# Reading a Protein Interface: A Minibinder Against a DJ-1 Family Protein

The target is a DJ-1 family protein from Geovibrionaceae.

Target sequence: MGKVIVVLADGFEEIEAVSVIDILRRADVEVCAAGVKDGNVKGAHGLIVKPDSTLEDIDEDDYDMIVLPGGAVGAENIGKSKDADDILRKFKKDDKYIAAICAAPKILADKGLLNGCMATSYPSFKDAVAKDSDYQEAIVVVDENIITSRGPATAAEFAFTLVELLVEEDTAEKLREGMLFTDDDCE

Starting binder sequence: VRFYAYDDGRRPLVYAVPPDDRDDGVEYRFYQYSPGVFVEVITDPDGRRRRAYLTRDQFLRELRRLQ

The predicted pose of the binder on its target:
């Protein structure tokens, strides 16, 4: 069973962060919602969250995946964190999963972690992400241990893809069905 | 060829581009994943494998690009 760090910084996108946390926990994945700093974290749209821990206090060796939610301000604050940088470089070296959505793929691009990878992002960050990556206009992109997605509307599918990688496809399918992401209407 | 759960008969293969069909040697396989969502499985000549999950419109755009 995989263990996941979900990074929370002031300005985080609430739909993206909460969808990942909620869906992974439904799959019995252990999730640490880790703040970049001490104290409560305020989302981009005013939701205030008490993190489970901080990046400084966790032992990243115990984790298999790090997830970077979006929010333009949230992503900027993650990108400035030395603790986040240290974990990202260690996970890259150790071939552990790195997942980023919306504005957050720009963090990976800026740090040279997307070189030669297929990736996506929120559309307005395309130029920054595509500079060194093979940019895809897709809901979710998986290239080895790098997973990227586009924004709030793709957050659920992003999270279900993480379940597939950490647990298995059948678990993700059962969760989709149970959460009413079904094929019984005309969408 | 390593095809994942997508080739186990649960998801229909909708379209495929064999590795010898294009100059790049890349194989593309497209499956209907769920209503309105398609998955593209991309296999490079060295065996590296990537996936992209697509809306119907993104899927159709990708098909036109590959032809």
């Amino acid at each position: 069973m995989g263990k996941v760090i979900v990074v929370l910084a002031d300005g985080f996108e609430e739909i993206e962060a909460v969808s990942v946390i909620d869906i992974l926990r439904r799959a019995d994945v252990e999730v640490c919602a880790a703040g970049v700093k001490d104290g409560n974290v305020k989302g981009a749209h005013g939701l205030i969250v008490k993190p489970d821990s901080t990046l400084e206090d966790i032992d990243e060796d115990d984790y298999d995946m790090i997830v970077l939610p979006g929010g333009a301000v949230g992503a900027e604050n993650i990108g400035k964190s030395k603790d986040a940088d240290d974990i990202l470089r260690k996970f890259k070296k150790d071939d552990k999963y790195i997942a980023a959505i919306c504005a957050a793929p720009k963090i990976l691009a800026d740090k040279g972690l997307l070189n030669g990878c297929m990736a996506t992002s929120y559309p307005s960050f395309k130029d920054a992400v595509a500079k060194d990556s093979d940019y895809q206009e897709a809901i979710v992109v998986v290239d080895e241990n790098i997973i990227t997605s586009r924004g709030p509307a793709t957050a659920a599918e992003f999270a279900f893809t993480l379940v597939e990688l950490l647990v298995e496809e059948d678990t993700a399918e059962k969760l989709r069905e149970g959460m009413l992401f079904t094929d019984d209407d005309c969408e | 060829v390593r095809f994942y759960a997508y080739d186990d008969g649960r998801r229909p293969l909708v379209y495929a581009v064999p590795p010898d069909d294009r100059d790049d040697g890349v194989e593309y396989r497209f499956y209907q994943y769920s209503p309105g969502v398609f998955v593209e499985v991309i296999t490079d000549p060295d065996g590296r494998r990537r996936r992209a999950y697509l809306t119907r419109d993104q899927f159709l755009r990708e098909l036109r690009r590959l032809q």

Both the structures and the effects described here are computed, judged at the predicted binding interface, and not measured in a laboratory.

## The first loop and strand 4

Problem: R11 sits in a binder loop and A52 in strand 4. Is predicted binding better after R11W and A52P, or not?

Solution: Not. It's predicted to be worse, so the starting design remains the best design so far. R11 forms salt bridges with the target's E169 and E173; W11 keeps only contact with E169. P52 touches M118, where A52 merely grazed several residues. Losing a positive charge beside two acids probably hurts, though the two substitutions can't be separated.

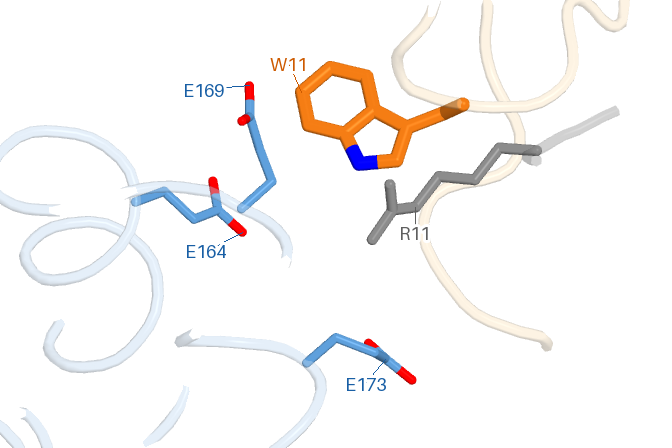
Close-up of R11W, with the old side chain in gray, the new one in orange and the target's E164, E169 and E173 in blue. Here and below, any dashes link polar atoms that lie close in one sampled model; a bond that most other predictions lack is treated as absent in the text.

Problem: R50 and R51 are neighbors in strand 4. Do R50K and R51L improve predicted complementarity at the interface with the target?

Solution: No, predicted binding is about unchanged, and the design isn't carried forward. K50 still touches the target's M118 and D143 but loses the salt bridge to D143. L51 gives up a salt bridge with E164, gains contact with V142 and keeps its backbone pairing there. Perhaps the charge retained at K50 and the new nonpolar contact offset the losses.

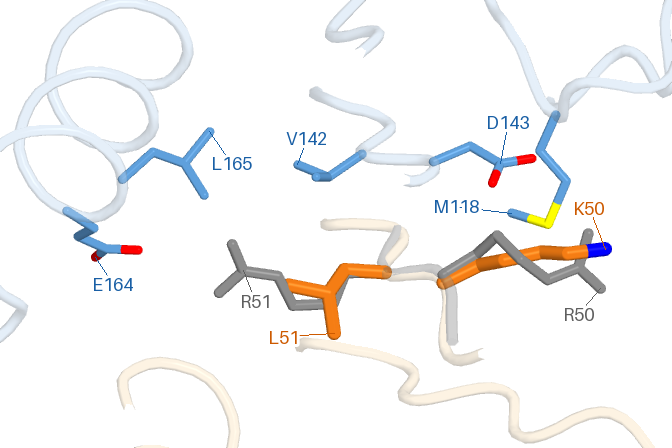
Close-up of R50K and R51L, with the target's M118, V142, D143, E164 and L165.

## Strands 2, 3 and 4

Problem: Y33 lies in strand 2 and V37 in strand 3. Estimate whether Y33K and V37R improve, impair or maintain binding.

Solution: Likely improve, and by a large margin; this becomes the best design so far. Y33 hydrogen-bonds to the target's E164 and R176, while K33 forms salt bridges with E164, E169 and E173. V37 only touches I139; R37 bridges E157 and E173. Both new residues lie near R176, a like charge, but attraction to the several acids probably outweighs that. The pair shares the credit.

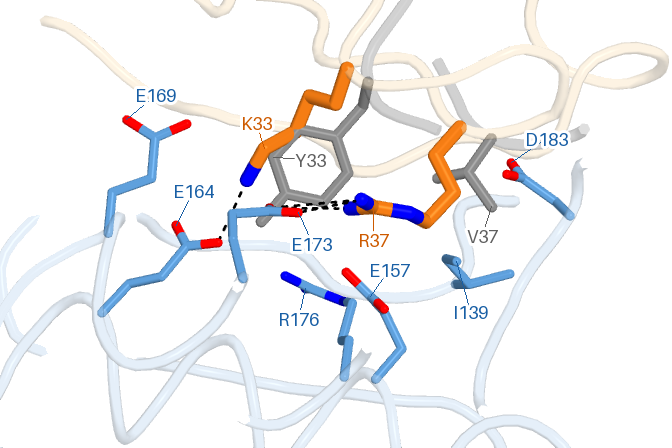
Close-up of Y33K and V37R, with the target's I139, E157, E164, E169, E173, R176 and D183.

Problem: Only strand 4 changes now. Is binding predicted to be better after R50L, or not?

Solution: Not. It's predicted to be far worse, and the best design so far stays. L50 still touches the target's M118 and D143, as R50 does, but the salt bridge with D143 is gone. As this substitution stands alone, the likely reason is that leucine has no charge to offer D143.

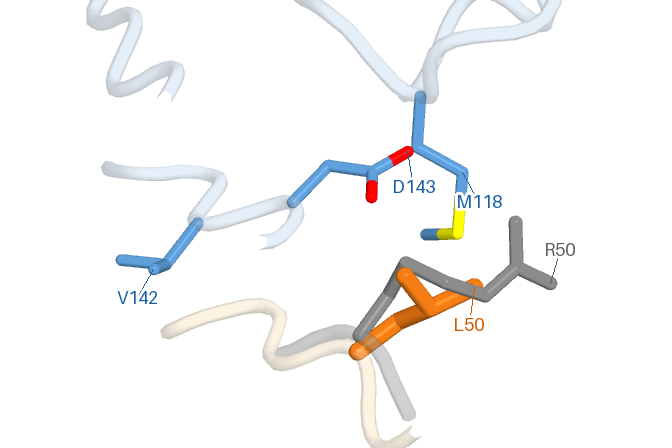
Close-up of R50L, with the target's M118, V142 and D143.

Problem: K33Y falls in strand 2, G36H in the following loop and I42P in strand 3. Does this trio improve predicted complementarity?

Solution: No, predicted binding worsens greatly, and the design is dropped. Before the change, K33 bridges the target's E164, E169 and E173, G36 makes a backbone hydrogen bond to D183, and I42 touches M118. Afterward, none of the three new residues is placed reliably, so the contacts can't say which does the harm. Proline is, in general, a poor fit within a strand.

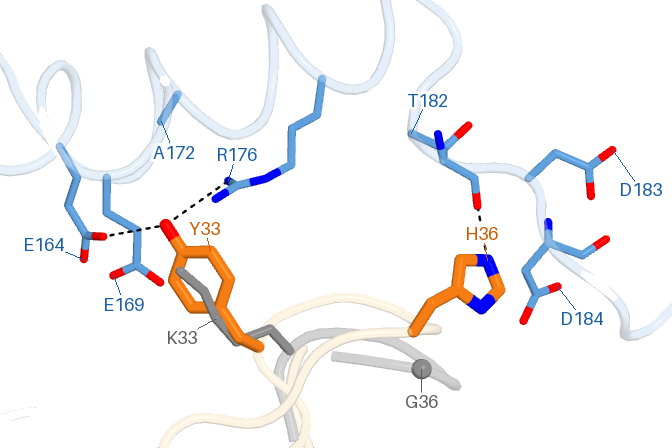
Close-up of K33Y and G36H, with the target's E164, E169, A172, R176, T182, D183 and D184.

Problem: R37Y is in strand 3, and R51F and L54M are in strand 4. Estimate their combined effect on binding.

Solution: Likely impairs it; the best design so far is kept. Y37 touches the target's I139 and E157 and hydrogen-bonds to E157, but R37's salt bridges with E157 and E173 disappear. F51 adds contact with V142, while M54 loses L54's contact with A138. R50 also loses its bridge to D143. The lost charge pairing probably matters, but three substitutions share the result.

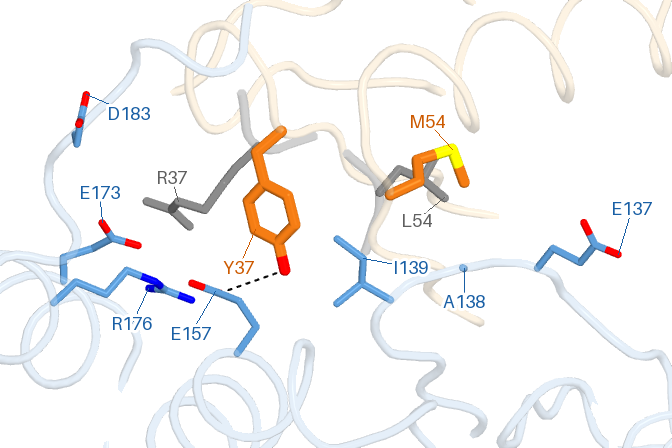
Close-up of R37Y and L54M, with the target's E137, A138, I139, E157, E173, R176 and D183.

Problem: K33 in strand 2 is replaced on its own. Is binding predicted to be better after K33I, or not?

Solution: Not. It's predicted to be worse, and K33 stays. Its salt bridges with the target's E164, E169 and E173 vanish, leaving I33 just grazing E173. R11 picks up a bridge to E173, evidently not enough to compensate. A nonpolar side chain is probably a poor match for this acidic group.

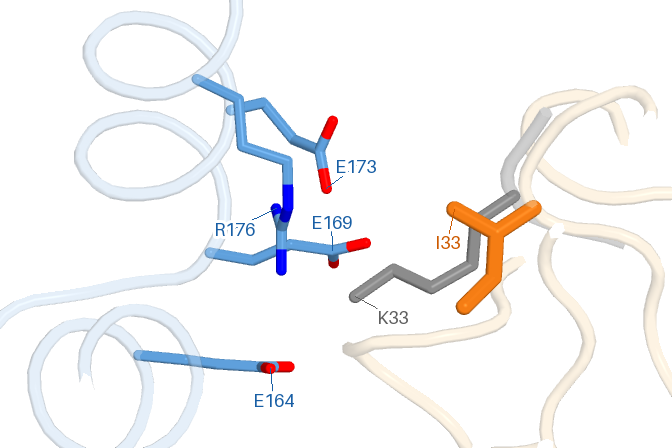
Close-up of K33I, with the target's E164, E169, E173 and R176.

## Strand 4, strand 2 and the N-terminal loop

Problem: A52 in strand 4 is small. Does A52L improve predicted complementarity at the interface?

Solution: Yes, predicted binding improves, and L52 is carried forward in the new best design so far. A52 only skims the target's M118, A138, V140 and V141; L52 makes firmer contact with Q136 and V141. The larger nonpolar side chain probably fills space that alanine leaves open, and here no other substitution shares the credit.

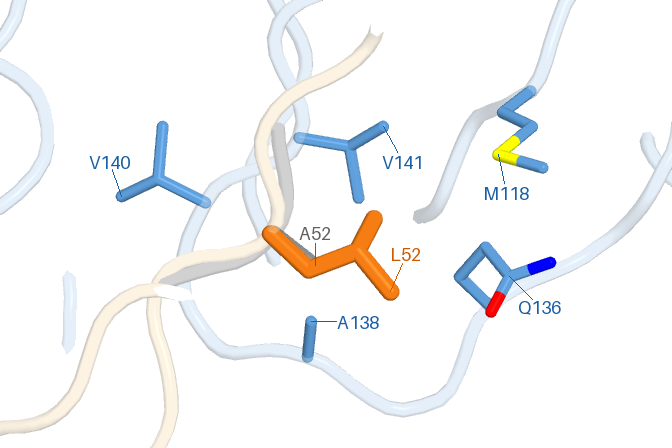
Close-up of A52L, with the target's M118, Q136, A138, V140 and V141.

Problem: K33Q is in strand 2 and R49V in strand 4. Estimate whether they improve, impair or maintain binding.

Solution: Likely maintain it, so neither is carried forward. K33, which in this design bridges only the target's E169, gives way to Q33, which lightly touches E164, E173 and R176. V49 grazes E144, much as R49 grazed D143 and E144. R11 gains a salt bridge with E164, which may make up for the one lost at position 33.

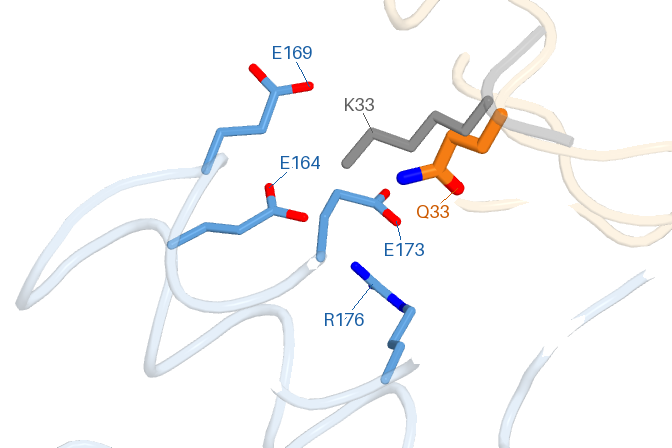
Close-up of K33Q, with the target's E164, E169, E173 and R176.

Problem: F3R and A5P are in the N-terminal loop, and R51Y is in strand 4. Is binding predicted to be better with all three, or not?

Solution: Better, yes; this is the new best design so far. F3 has no steady contact, whereas R3 hydrogen-bonds to the backbone of the target's E144 and touches E144 and L165. Y51 keeps the backbone pairing with V142 and adds side-chain contact. Position 5 touches nothing steadily before or after. The new contacts at 3 and 51 may explain the gain, but the trio isn't separated.

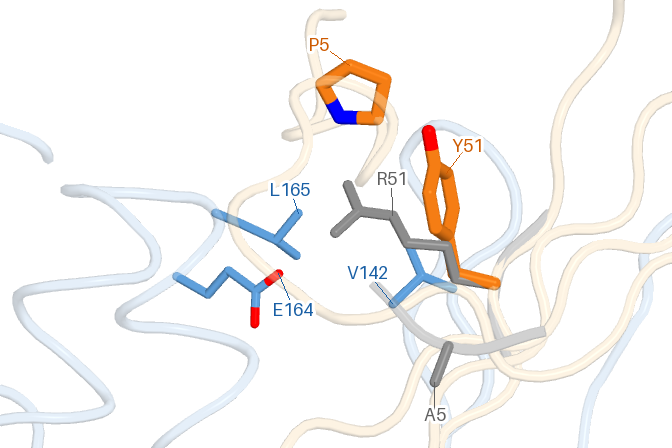
Close-up of A5P and R51Y, with the target's V142, E164 and L165.

## Strand 3 and nearby positions

Problem: R37 in strand 3 changes alone. Does R37H improve predicted complementarity?

Solution: No, predicted binding worsens, and R37 stays. Its salt bridges with the target's E157 and E173 are replaced by a single hydrogen bond from H37 to D183. R3 also loses its contacts with E144. Histidine is shorter and usually carries little positive charge, so it probably serves the two acids less well.

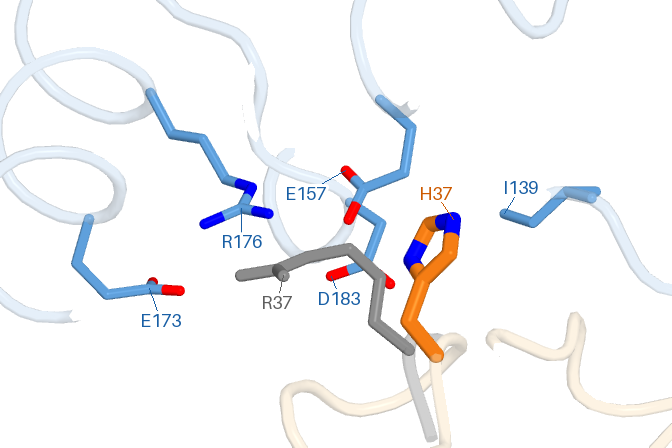
Close-up of R37H, with the target's I139, E157, E173, R176 and D183.

Problem: Y4R is in the N-terminal loop, R37V in strand 3 and Y51R in strand 4. Estimate their joint effect on binding.

Solution: Likely impairs it; the best design so far holds. R4 loses Y4's contact with the target's E169. V37 touches I139 but can't form R37's bridges to E157 and E173. R51 regains a salt bridge with E164 while losing Y51's side-chain contact with V142. R3's contacts go too. The missing charge at 37 is a probable factor, not a proven sole cause.

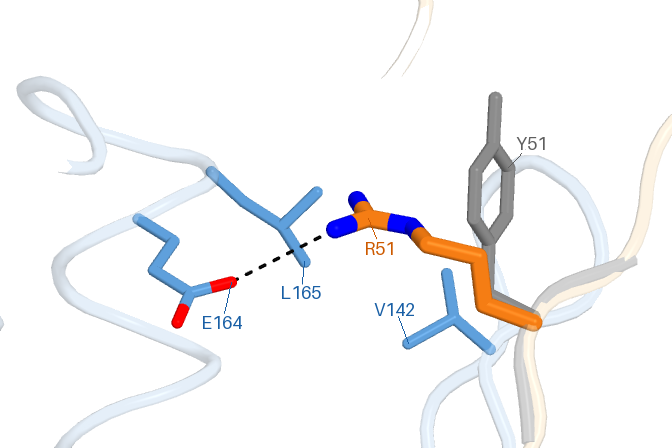
Close-up of Y51R, with the target's V142, E164 and L165.

Problem: P35R is in the loop before strand 3, and R37Q is in that strand. Is predicted binding better after both, or not?

Solution: Not. It's predicted to be worse, and neither is kept. R35 touches the target's D185 instead of D183, and Q37 only grazes E157. New salt bridges from R11 to E173 and K33 to E157 don't rescue the design. Glutamine is polar but uncharged, which probably makes it a weak stand-in for R37.

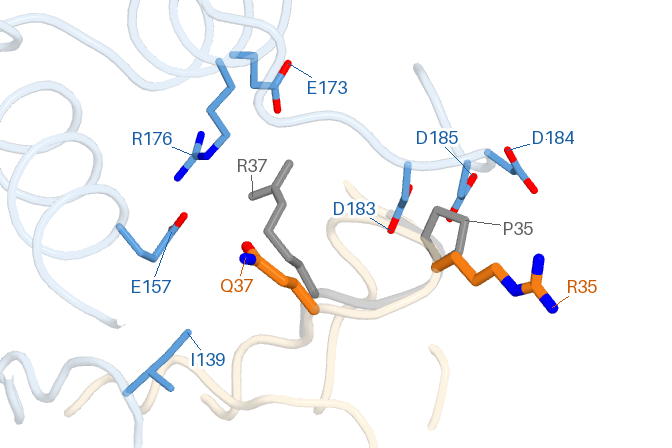
Close-up of P35R and R37Q, with the target's I139, E157, E173, R176, D183, D184 and D185.

## From the N-terminal loop to helix 1

Problem: P5A is in the N-terminal loop, K33F in strand 2 and Q58E in helix 1. Do they improve predicted complementarity?

Solution: No, predicted binding worsens, and the best design so far remains. A5 gains a backbone hydrogen bond to the target's E169. F33 touches E157 and R176 but loses K33's three salt bridges. E58 loses Q58's hydrogen bond to the backbone of E137. Putting an acid near E137 and removing a positive charge near the other acids both look unfavorable, but their shares are unknown.

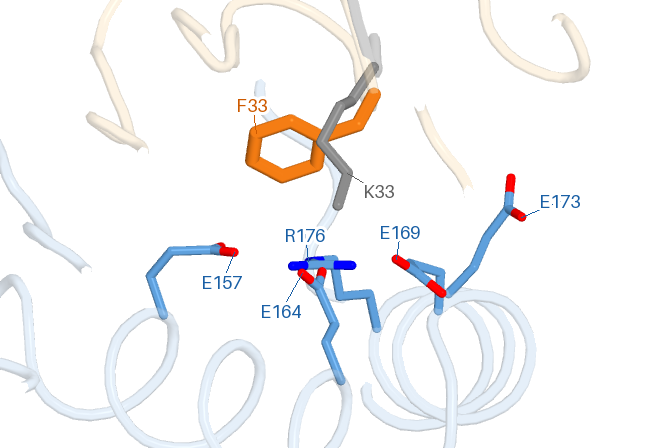
Close-up of K33F, with the target's E157, E164, E169, E173 and R176.

Problem: P35S is in the loop before strand 3 and Y53F in strand 4. Estimate whether they improve, impair or maintain binding.

Solution: Likely impair it, so both are set aside. S35 swaps contact with the target's D183 for a hydrogen bond to E173. F53 keeps its backbone pairing with I139 and V140 and its contacts with V140 and T161, but loses Y53's hydrogen bond to E164. Phenylalanine lacks the hydroxyl needed for that bond, a plausible part of the loss.

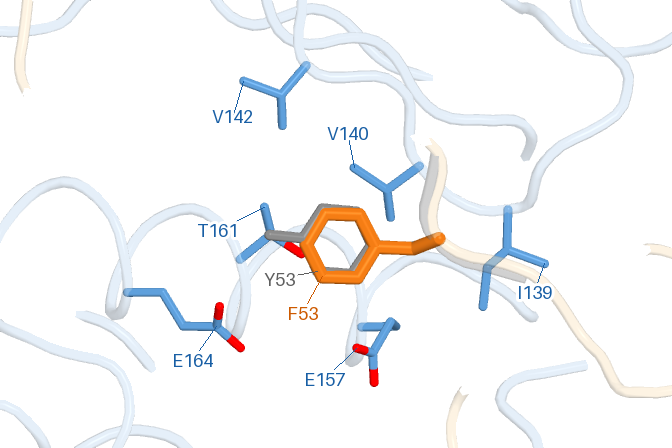
Close-up of Y53F, with the target's I139, V140, V142, E157, T161 and E164.

Problem: P35Y and G36R are in the loop before strand 3, and R50H is in strand 4. Is binding predicted to be better, or not?

Solution: Not. It's predicted to be worse, and the best design so far is retained. Y35 and R36 both touch the target's D183 and make backbone hydrogen bonds to it. H50 still contacts M118 and D143, but a hydrogen bond replaces R50's salt bridge. R3 loses its contacts as well. Weaker charge pairing at D143 may contribute; the added contacts at D183 don't compensate.

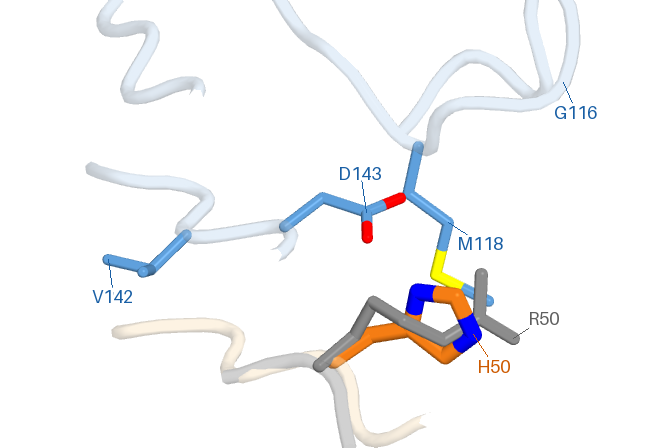
Close-up of R50H, with the target's G116, M118, V142 and D143.

Problem: Y53W and L54I are adjacent in strand 4. Does the pair improve predicted complementarity?

Solution: No, predicted binding worsens, and neither is carried forward. W53 keeps the backbone pairing and reaches more of the target, including V142 and E157, but trades Y53's hydrogen bond to E164 for one to E157. I54 still touches A138. R3 loses E144, and K33 loses its side-chain contact with E169. Those losses may outweigh the larger ring's gains, though the contacts don't settle it.

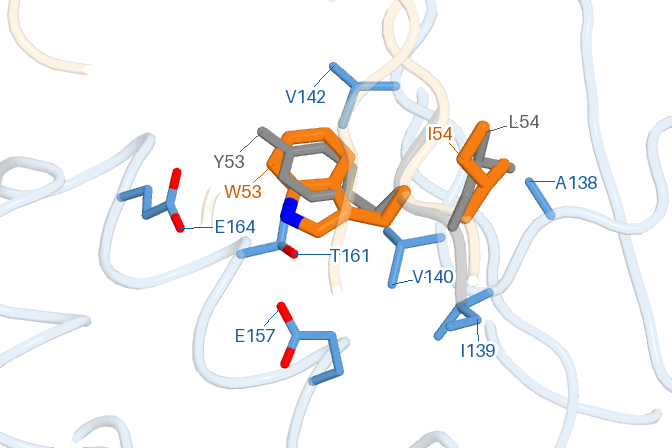
Close-up of Y53W and L54I, with the target's A138, I139, V140, V142, E157, T161 and E164.

## The whole interface

The best design overall is the one with F3R, A5P, Y33K, V37R, R51Y and A52L, and it's predicted to be far better than the start.

Best binder sequence: VRRYPYDDGRRPLVYAVPPDDRDDGVEYRFYQKSPGRFVEVITDPDGRRRYLYLTRDQFLRELRRLQ

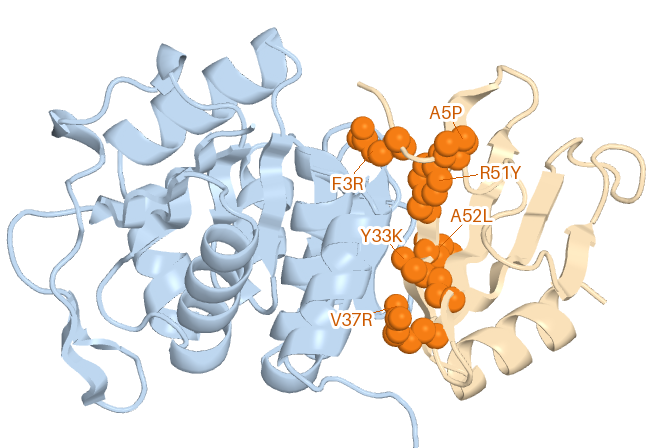
The whole final complex, with the target in pale blue, the binder in pale orange and the side chains that differ from the start as orange spheres.

## What this target wants from a binder

The predictions favor positive charge facing the target's acids. R37 serves E157 and E173, and every replacement tried there ranks worse, with histidine doing so on its own. R50 serves D143: leucine alone is very costly, while lysine, tested with R51L, is tolerated. K33 suits E164, E169 and E173. Isoleucine alone is worse there, although glutamine alongside R49V holds level.

Strand 4 also needs well-fitted nonpolar and aromatic side chains. L52 is favored by a substitution tested alone. Y53 combines ring contacts with a hydrogen bond to E164, and neither F nor W does better in the pairs tried. Y51 is favored as part of a trio, as is R3, which reaches E144 and L165.

The predictions advise against removing positive charge near these acids, adding negative charge near E137, or placing proline within the strands. The last two rest only on combined substitutions, as does the advice to leave P35 and G36 alone near D183.